Target, a C2 domain-containing protein from Poales: MAQCNLGVEVVGAHDLMPKDRHGSACVCVELQFDGQKFRTSVKEKDLNPVWNEHFYFAISDLSDLPNMHLEACIYNVNKELHTRSFLGKVRIIGTSFVPRSEAVMMHYPLEKRGWFSRVKGELGMKVFLTDDP

Starting binder, a nanobody: EVQLLESGGGLVQPGGSLRLSCAASGRTSSINAMAWFRQAPGKERELVSEIHDDGTTGYADSVKGRFTISRDNSKNTLYLQMNSLKPEDTAVYYCNAKVRRGQYTPQYWGQGTLVTVSS

The predicted pose of the binder on its target:
């Protein structure tokens, strides 16, 4: 049976840049793959959050994986203002996906977007191909 | 490979306006951010403004409120609207694109377009 889903476990993040006035951040991760989007819960006032949340994306065309990527963006969320600020991102190309049995938790250094932003820390994820959600 | 071609520079009086364009061609689908830089004679190149693939923008403090960056994705063209121009804005303006190539993110530069603000 061909692998038809991308599984992502968002384990946690470490050493994030503070964004609120208390020297902390209220943090979620937004995942995008193959036109699909998921978001973790928000971890309040935590620069080293732990989620252990699982998400499964349908893969529309398995032969097109080399042209696909998973993007995970971390945001500080301000619920009072209904705004968010960027804390960093990770992009994982489709050719690097491995079967579930071979996947391990990896720590991905956070990348900035553009030239002005500053980011710190890393995102811990386990990313794998699977035939069942 | 991405090629960038700037246009729209010229001579303008203080307080005037100019609109710069940067046409991108080649493998443009992998562009994840674009920016304008400028370099005055005898000075180091400095970042002026940036725009990300999600449409969010950033500006150097010296141009906030006067310059507006925008992008027309259908034309692969980056713009910089420059209003209330000052003599200190005189520089060669360069377009830059960050392009994702797997785990590597090379930058590509245009040739530059000269903006002179003088009475």
């Amino acid at each position: 049976m061909a692998q038809c889903n991308l599984g992502v476990e968002v384990v946690g993040a470490h050493d994030l840049m503070p964004k609120d006035r208390h020297g902390s951040a209220c943090v979620c991760v937004e995942l995008q793959f193959d036109g699909q989007k998921f978001r973790t819960s928000v971890k309040e006032k935590d620069l080293n959050p732990v989620w252990n949340e699982h998400f499964y994306f349908a893969i529309s065309d398995l032969s097109d994986l080399p042209n696909m990527h998973l993007e995970a963006c971390i945001y500080n969320v301000n619920k009072e203002l209904h705004t968010r600020s960027f804390l960093g991102k990770v992009r994982i190309i489709g050719t690097s996906f491995v079967p579930r049995s071979e996947a391990v938790m990896m720590h991905y250094p956070l990348e900035k977007r553009g030239w002005f932003s500053r980011v710190k820390g890393e995102l811990g994820m386990k990313v794998f191909l699977t035939d069942d959600p | 490979e991405v090629q960038l071609l700037e246009s729209g520079g010229g001579l303008v009086q203080p307080g005037g306006s100019l609109r710069l364009s940067c046409a991108a061609s080649g493998r443009t689908s992998s562009i994840n951010a674009m920016a304008w830089f400028r370099q005055a004679p005898g000075k180091e190149r400095e970042l002026v403004s940036e725009i990300h693939d999600d449409g969010t923008t950033g500006y150097a403090d010296s141009v906030k409120g006067r310059f507006t960056i925008s992008r027309d994705n259908s034309k692969n063209t980056l713009y910089l609207q420059m209003n209330s121009l000052k003599p200190e804005d005189t520089a060669v303006y360069y377009c830059n694109a960050k392009v994702r190539r797997g785990q590597y993110t090379p930058q590509y530069w245009g040739q530059g377009t000269l903006v002179t603000v003088s009475s």

The site spans a target loop carrying R113, G114, W115 and F116, and nearby strands that mix basic residues (R84, K89, R91) with hydrophobic ones (F86, I93). The starting binder surrounds target W115 with A33, A35, F37, L47, E50, N96, K98 and Q107. Below, residues are the binder's unless marked as the target's, and numbering is sequential along each chain. All structures and binding effects come from computation, not measurement.

How does E50Y/R100T affect binding?

Result: Predicted binding is severely impaired, and the starting binder remains the working design. E50, in CDR2, lies against the target loop and hydrogen-bonds to the backbone of target W115 and F116, while R100, in CDR3, sits near the like charge of target R91. The candidate cannot be placed reliably on the target. Tyrosine may be too bulky, but neither mutation is isolated.

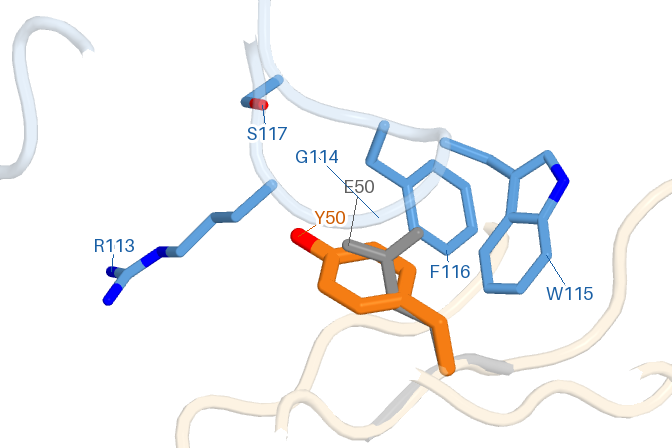
E50Y laid onto the earlier pose beside target R113 to S117, with the old side chain gray, the new one orange and target residues blue. These views use one predicted model apiece and draw its polar contacts as dashes; the description keeps to bonds found in a majority of the models.

Is binding lost with N32E/T56E/Q103V?

Result: No, a gain is predicted, and this becomes the working design. All three original residues only graze the target. Now E32, in CDR1, forms salt bridges with target K89 and R91, and E56, in CDR2, forms one with target R113. V103, in CDR3, rests against target R91 and I93. Charge pairing and nonpolar packing may both contribute.

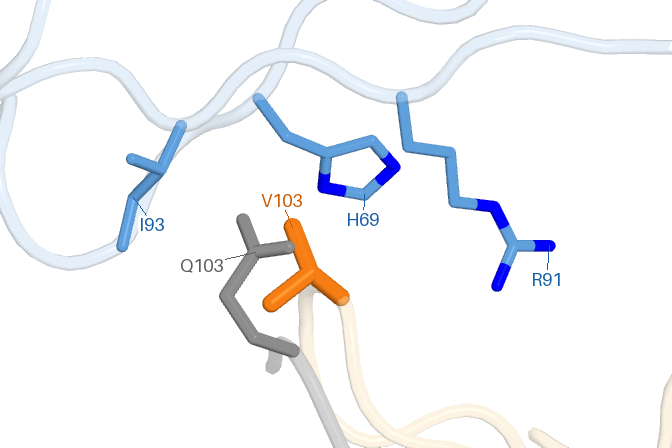
Q103V near target H69, R91 and I93, with the old binder laid onto the new pose.

Is A33V worth synthesizing for tighter binding?

Result: Likely yes. Predicted binding improves, and V33 is carried forward. This CDR1 residue keeps alanine's contact with target W115 and also reaches target R113. The extra methyl groups seem to fill spare room, outweighing the loss of hydrogen bonds from K98 and Q107.

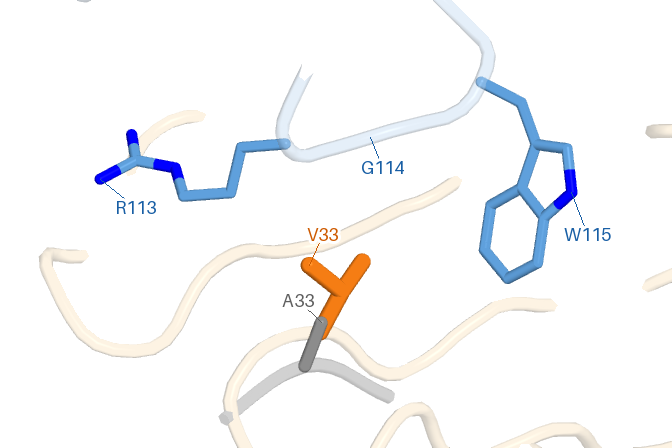
A33V beside target R113, G114 and W115.

What about E32S/D53G/Y59H: is it worth it?

Result: Probably not; binding is predicted to fall sharply. S32 gives up the salt bridges to target K89 and R91. In CDR2, G53 loses a faint contact with target R113, while H59 skims target F116 much as tyrosine does. Removing two acids near a basic surface is a plausible cause.

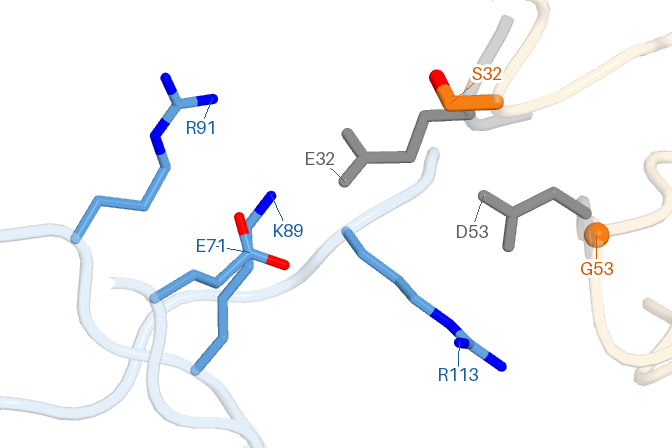
E32S and D53G with target E71, K89, R91 and R113.

What is the binding outcome of D53N?

Result: Modelled binding is impaired. D53 only brushes target R113, and asparagine makes no lasting contact. E32, V33 and K98 also lose contacts with that arginine, which suggests that the charge at 53 helps position it for its other partners.

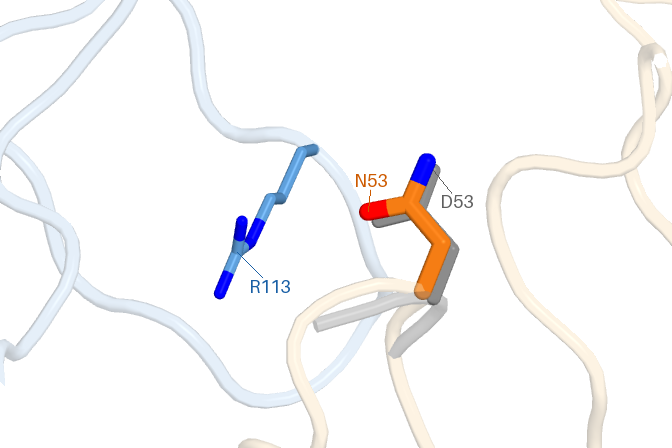
D53N near target R113.

Does H52D/R100S cost binding?

Result: No, predicted binding rises, and both mutations join the working design. In CDR2, D52 replaces histidine's hydrogen bond to target R113 with a salt bridge. S100 hardly meets the target but removes a positive charge beside target R91, so either mutation could help. Meanwhile, E56 switches from target R113 to target K19, E32 loses its bridge to target R91, and G102 gains a backbone hydrogen bond to that residue.

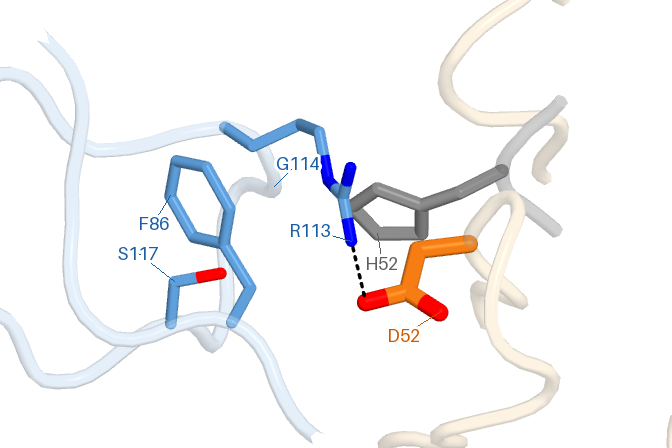
H52D among target F86, R113, G114 and S117.

If the goal is tighter binding, is V33A/Y59R/G102D worth making?

Result: No, it is predicted to bind far worse. A33 retains target W115 but no longer reaches target R113 or G114, and R59 stays marginal near target F116. In CDR3, D102 trades the backbone bond to target R91 for contact with target N67, and V103 loses its packing. The damage may be shared between CDR1 and CDR3.

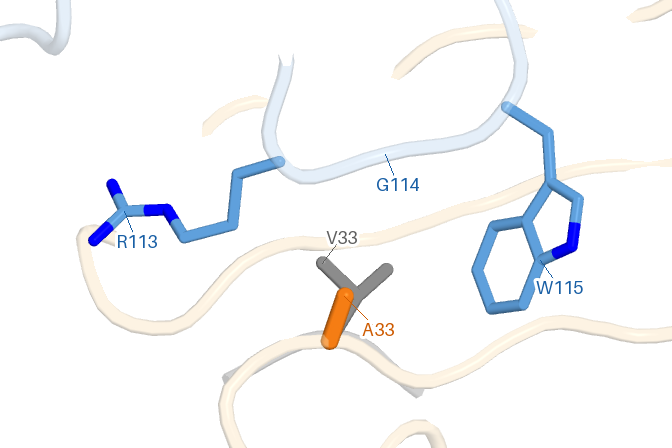
V33A beside target R113, G114 and W115.

Would V103Q/T105S be worth a try?

Result: Probably not; a drop in binding is expected. V103 lies against target H69, R91 and I93, whereas glutamine keeps only the last of these. S105 preserves threonine's hydrogen bond to target R91, so the lost valine packing is the likelier cause.

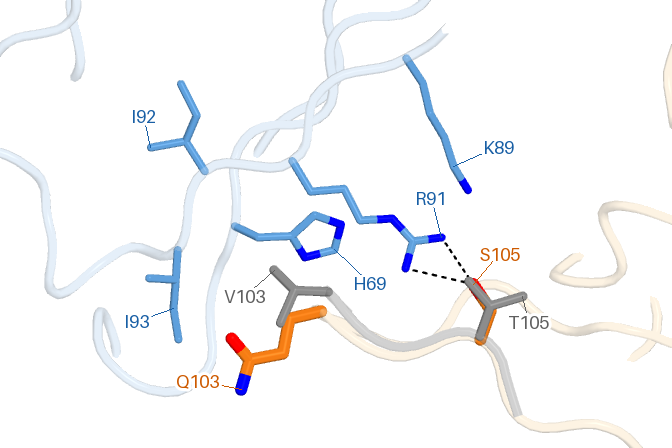
V103Q and T105S with target H69, K89, R91, I92 and I93.

What does A35Y do to binding?

Result: It greatly impairs predicted binding. The small A35, in CDR1, sits against target W115. Tyrosine makes only glancing contact with the target loop, and V33 and F37 lose their hold on the tryptophan too. The new ring probably takes up space that target W115 needs.

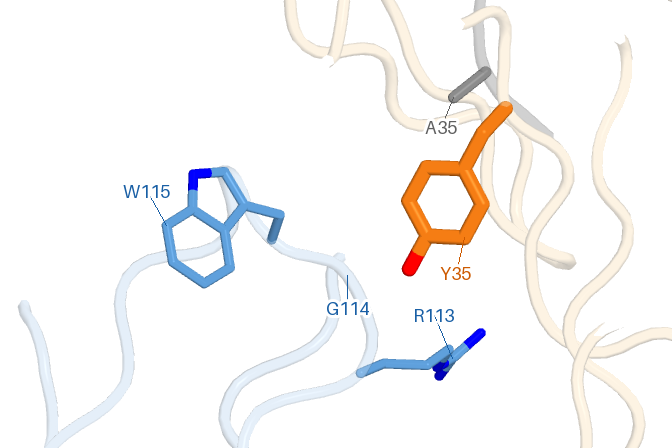
A35Y beside target R113, G114 and W115.

Is binding lost with D54L?

Result: No, it is predicted to be roughly preserved, and the working design keeps D54. This CDR2 aspartate forms salt bridges with target R84 and R113. Leucine instead lies against target Y75, R84, S85 and F86, while D53 picks up a bridge to target R113. These gains appear to balance the losses.

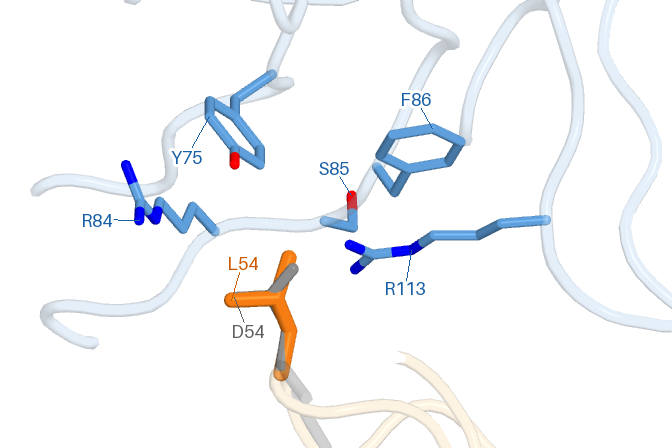
D54L among target Y75, R84, S85, F86 and R113.

Does D52T merit synthesis for tighter binding?

Result: No, the model has it binding worse. Threonine still touches target R113 but cannot form a salt bridge. D53 and E56 pair with that arginine instead, while E56 leaves target K19 and D54 loses packing against target R84. The neighbouring acids seem to be imperfect substitutes for a charge at 52.

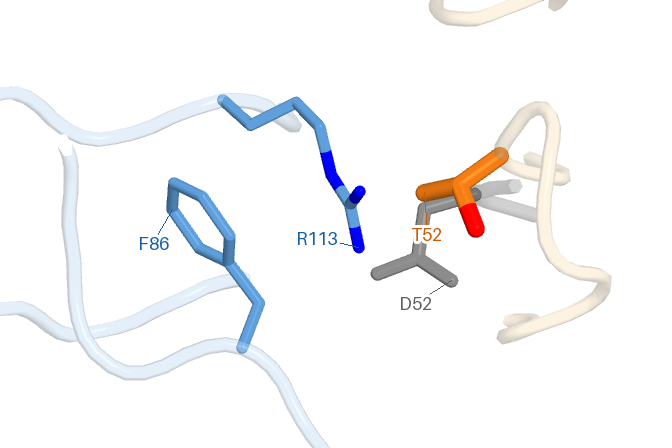
D52T beside target F86 and R113.

How about V33D/D54T for the binder?

Result: Probably not; binding is predicted to decline. D33 loses valine's close fit against target R113, G114 and W115, and D52 loses its grip on that arginine. T54 exchanges its salt bridges for packing against target Y75, R84 and S85 and a hydrogen bond to the backbone of target R84. Since position 54 tolerates leucine, a charge at the nonpolar position 33 is the stronger suspect.

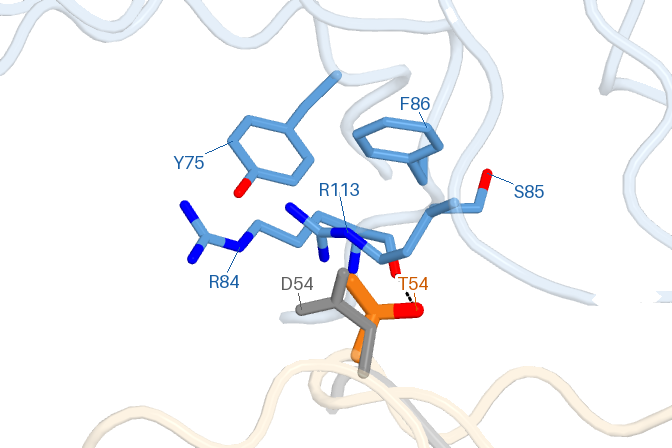
D54T among target Y75, R84, S85, F86 and R113.

How does binding respond to E50N/K98M/V103D?

Result: Computed binding is much weaker. N50 keeps the hydrogen bonds to the target loop's backbone but loses contact with target G114. M98, in CDR3, stays against target W115 but cannot make lysine's hydrogen bond to the backbone of target R113. D103 keeps only a trace of contact with target I93. Any of these losses could contribute.

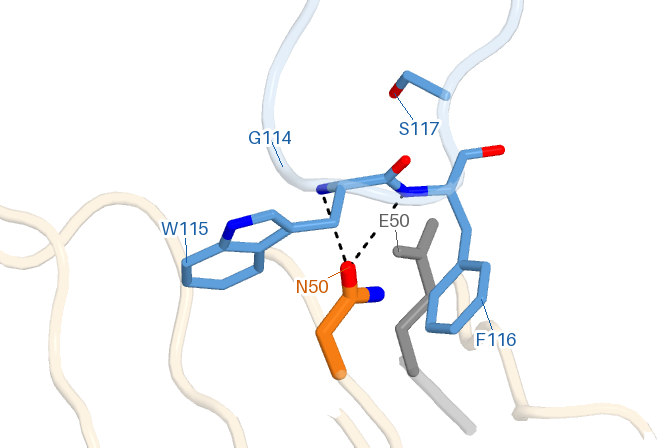
E50N beside target G114, W115, F116 and S117.

Does E32N/D52T cost binding?

Result: Yes, predicted binding declines. N32 loses the salt bridge to target K89 and the contact with target R113, while T52 brings the same reshuffling of acids as before. D52T is unfavorable alone, so this candidate does not establish a separate cost for E32N.

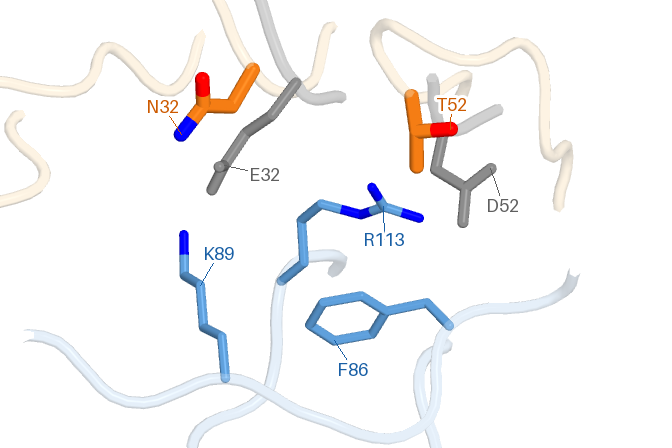
D52T and E32N with target F86, K89 and R113.

Is V33I/Y104D worth synthesizing for tighter binding?

Result: No, it is expected to bind worse. I33 touches the same three target residues as valine. In CDR3, D104 loses the backbone hydrogen bond to target R91, and V103 comes away from target H69 and R91. Tyrosine may help shape this loop, although a cost from the larger isoleucine cannot be excluded.

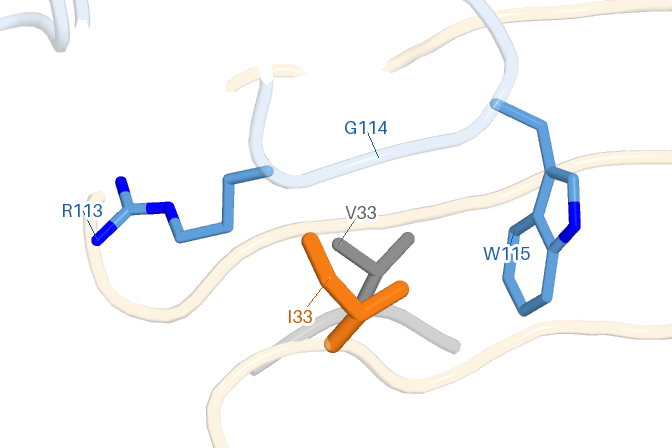
V33I beside target R113, G114 and W115.

What about G102L: is it worth it?

Result: Probably not; binding is predicted to fall. Leucine reaches target N67, M68 and H69, but glycine's backbone bond to target R91 disappears, as does V103's packing against target H69 and R91. Glycine probably permits a loop shape that is worth more than the added contacts.

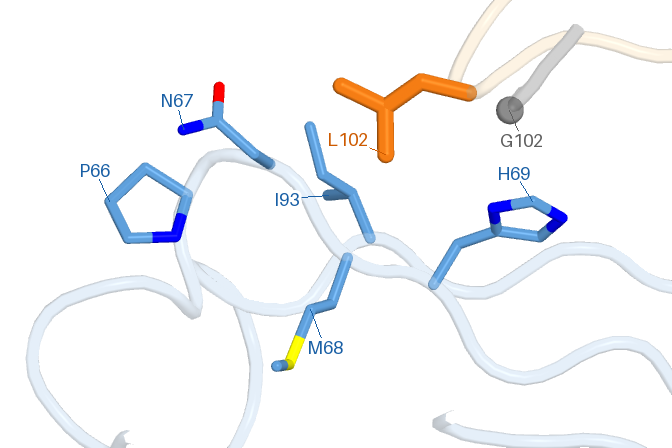
G102L with target P66, N67, M68, H69 and I93.

What is the binding outcome of E32D/E50N/G102V?

Result: Predicted binding is strongly impaired. D32 keeps glutamate's contacts, while N50 again misses target G114. V102 touches target N67 and, like aspartate and leucine here, forfeits the backbone bond to target R91 along with V103 packing. That points to positions 50 and 102 without separating them.

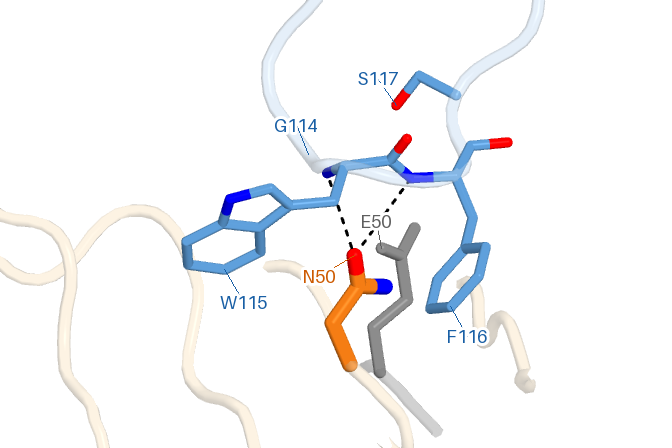
E50N beside target G114, W115, F116 and S117.

Is binding lost with V33I/E50D?

Result: Yes, modelled binding weakens. I33 again preserves valine's contacts. D50 still hydrogen-bonds to the target backbone but no longer lies against target G114 or W115. Glutamate's length therefore seems to matter, though the two mutations are not tested apart.

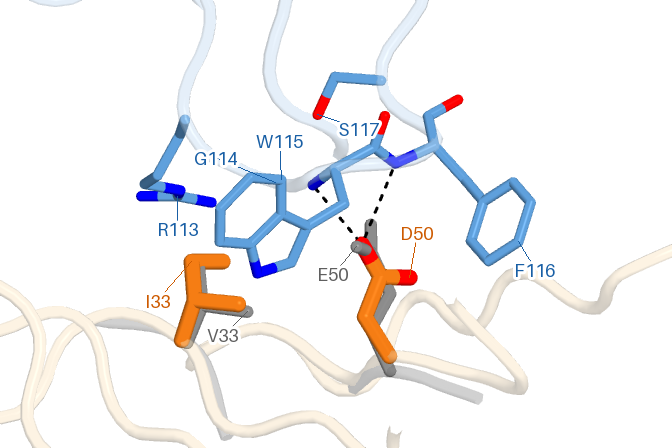
E50D and V33I beside target R113 to S117.

The best design overall is the working design reached with H52D/R100S. It carries N32E/A33V/H52D/T56E/R100S/Q103V and is predicted to bind far better than the start, with a confidently modelled interface.

Final binder: EVQLLESGGGLVQPGGSLRLSCAASGRTSSIEVMAWFRQAPGKERELVSEIDDDGETGYADSVKGRFTISRDNSKNTLYLQMNSLKPEDTAVYYCNAKVSRGVYTPQYWGQGTLVTVSS

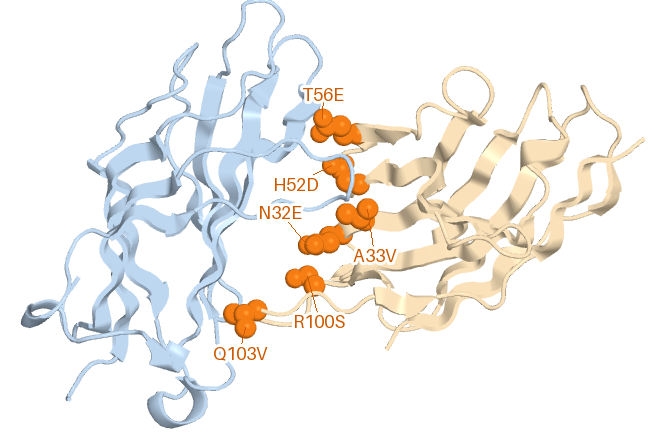
The whole final complex, with the target pale blue, the binder pale orange and side chains that differ from the start as orange spheres.

What does this target want from a binder?

The predictions favor a snug pocket for target W115, with valine at 33 and a small alanine at 35, lined also by F37, L47, N96 and K98. They favor glutamate at 50, long enough both to pack against the target loop and to bond to its backbone.

Around that pocket, they favor acids facing the target's basic residues: D52 for target R113, with D53 in support, and probably E32 for target K89 and E56 for target K19. Position 54 accepts either aspartate or leucine. In CDR3, they favor glycine at 102 and a compact nonpolar V103 against target H69, R91 and I93, with G102, Y104 and T105 hydrogen-bonding to that arginine.

The predictions argue against bulk at 35, removing the charge at 52 or 53, and adding a side chain at 102. Less directly, from combined mutations, they discourage an acid at 33 or 103, a shorter or aromatic residue at 50, and a positive charge at 100.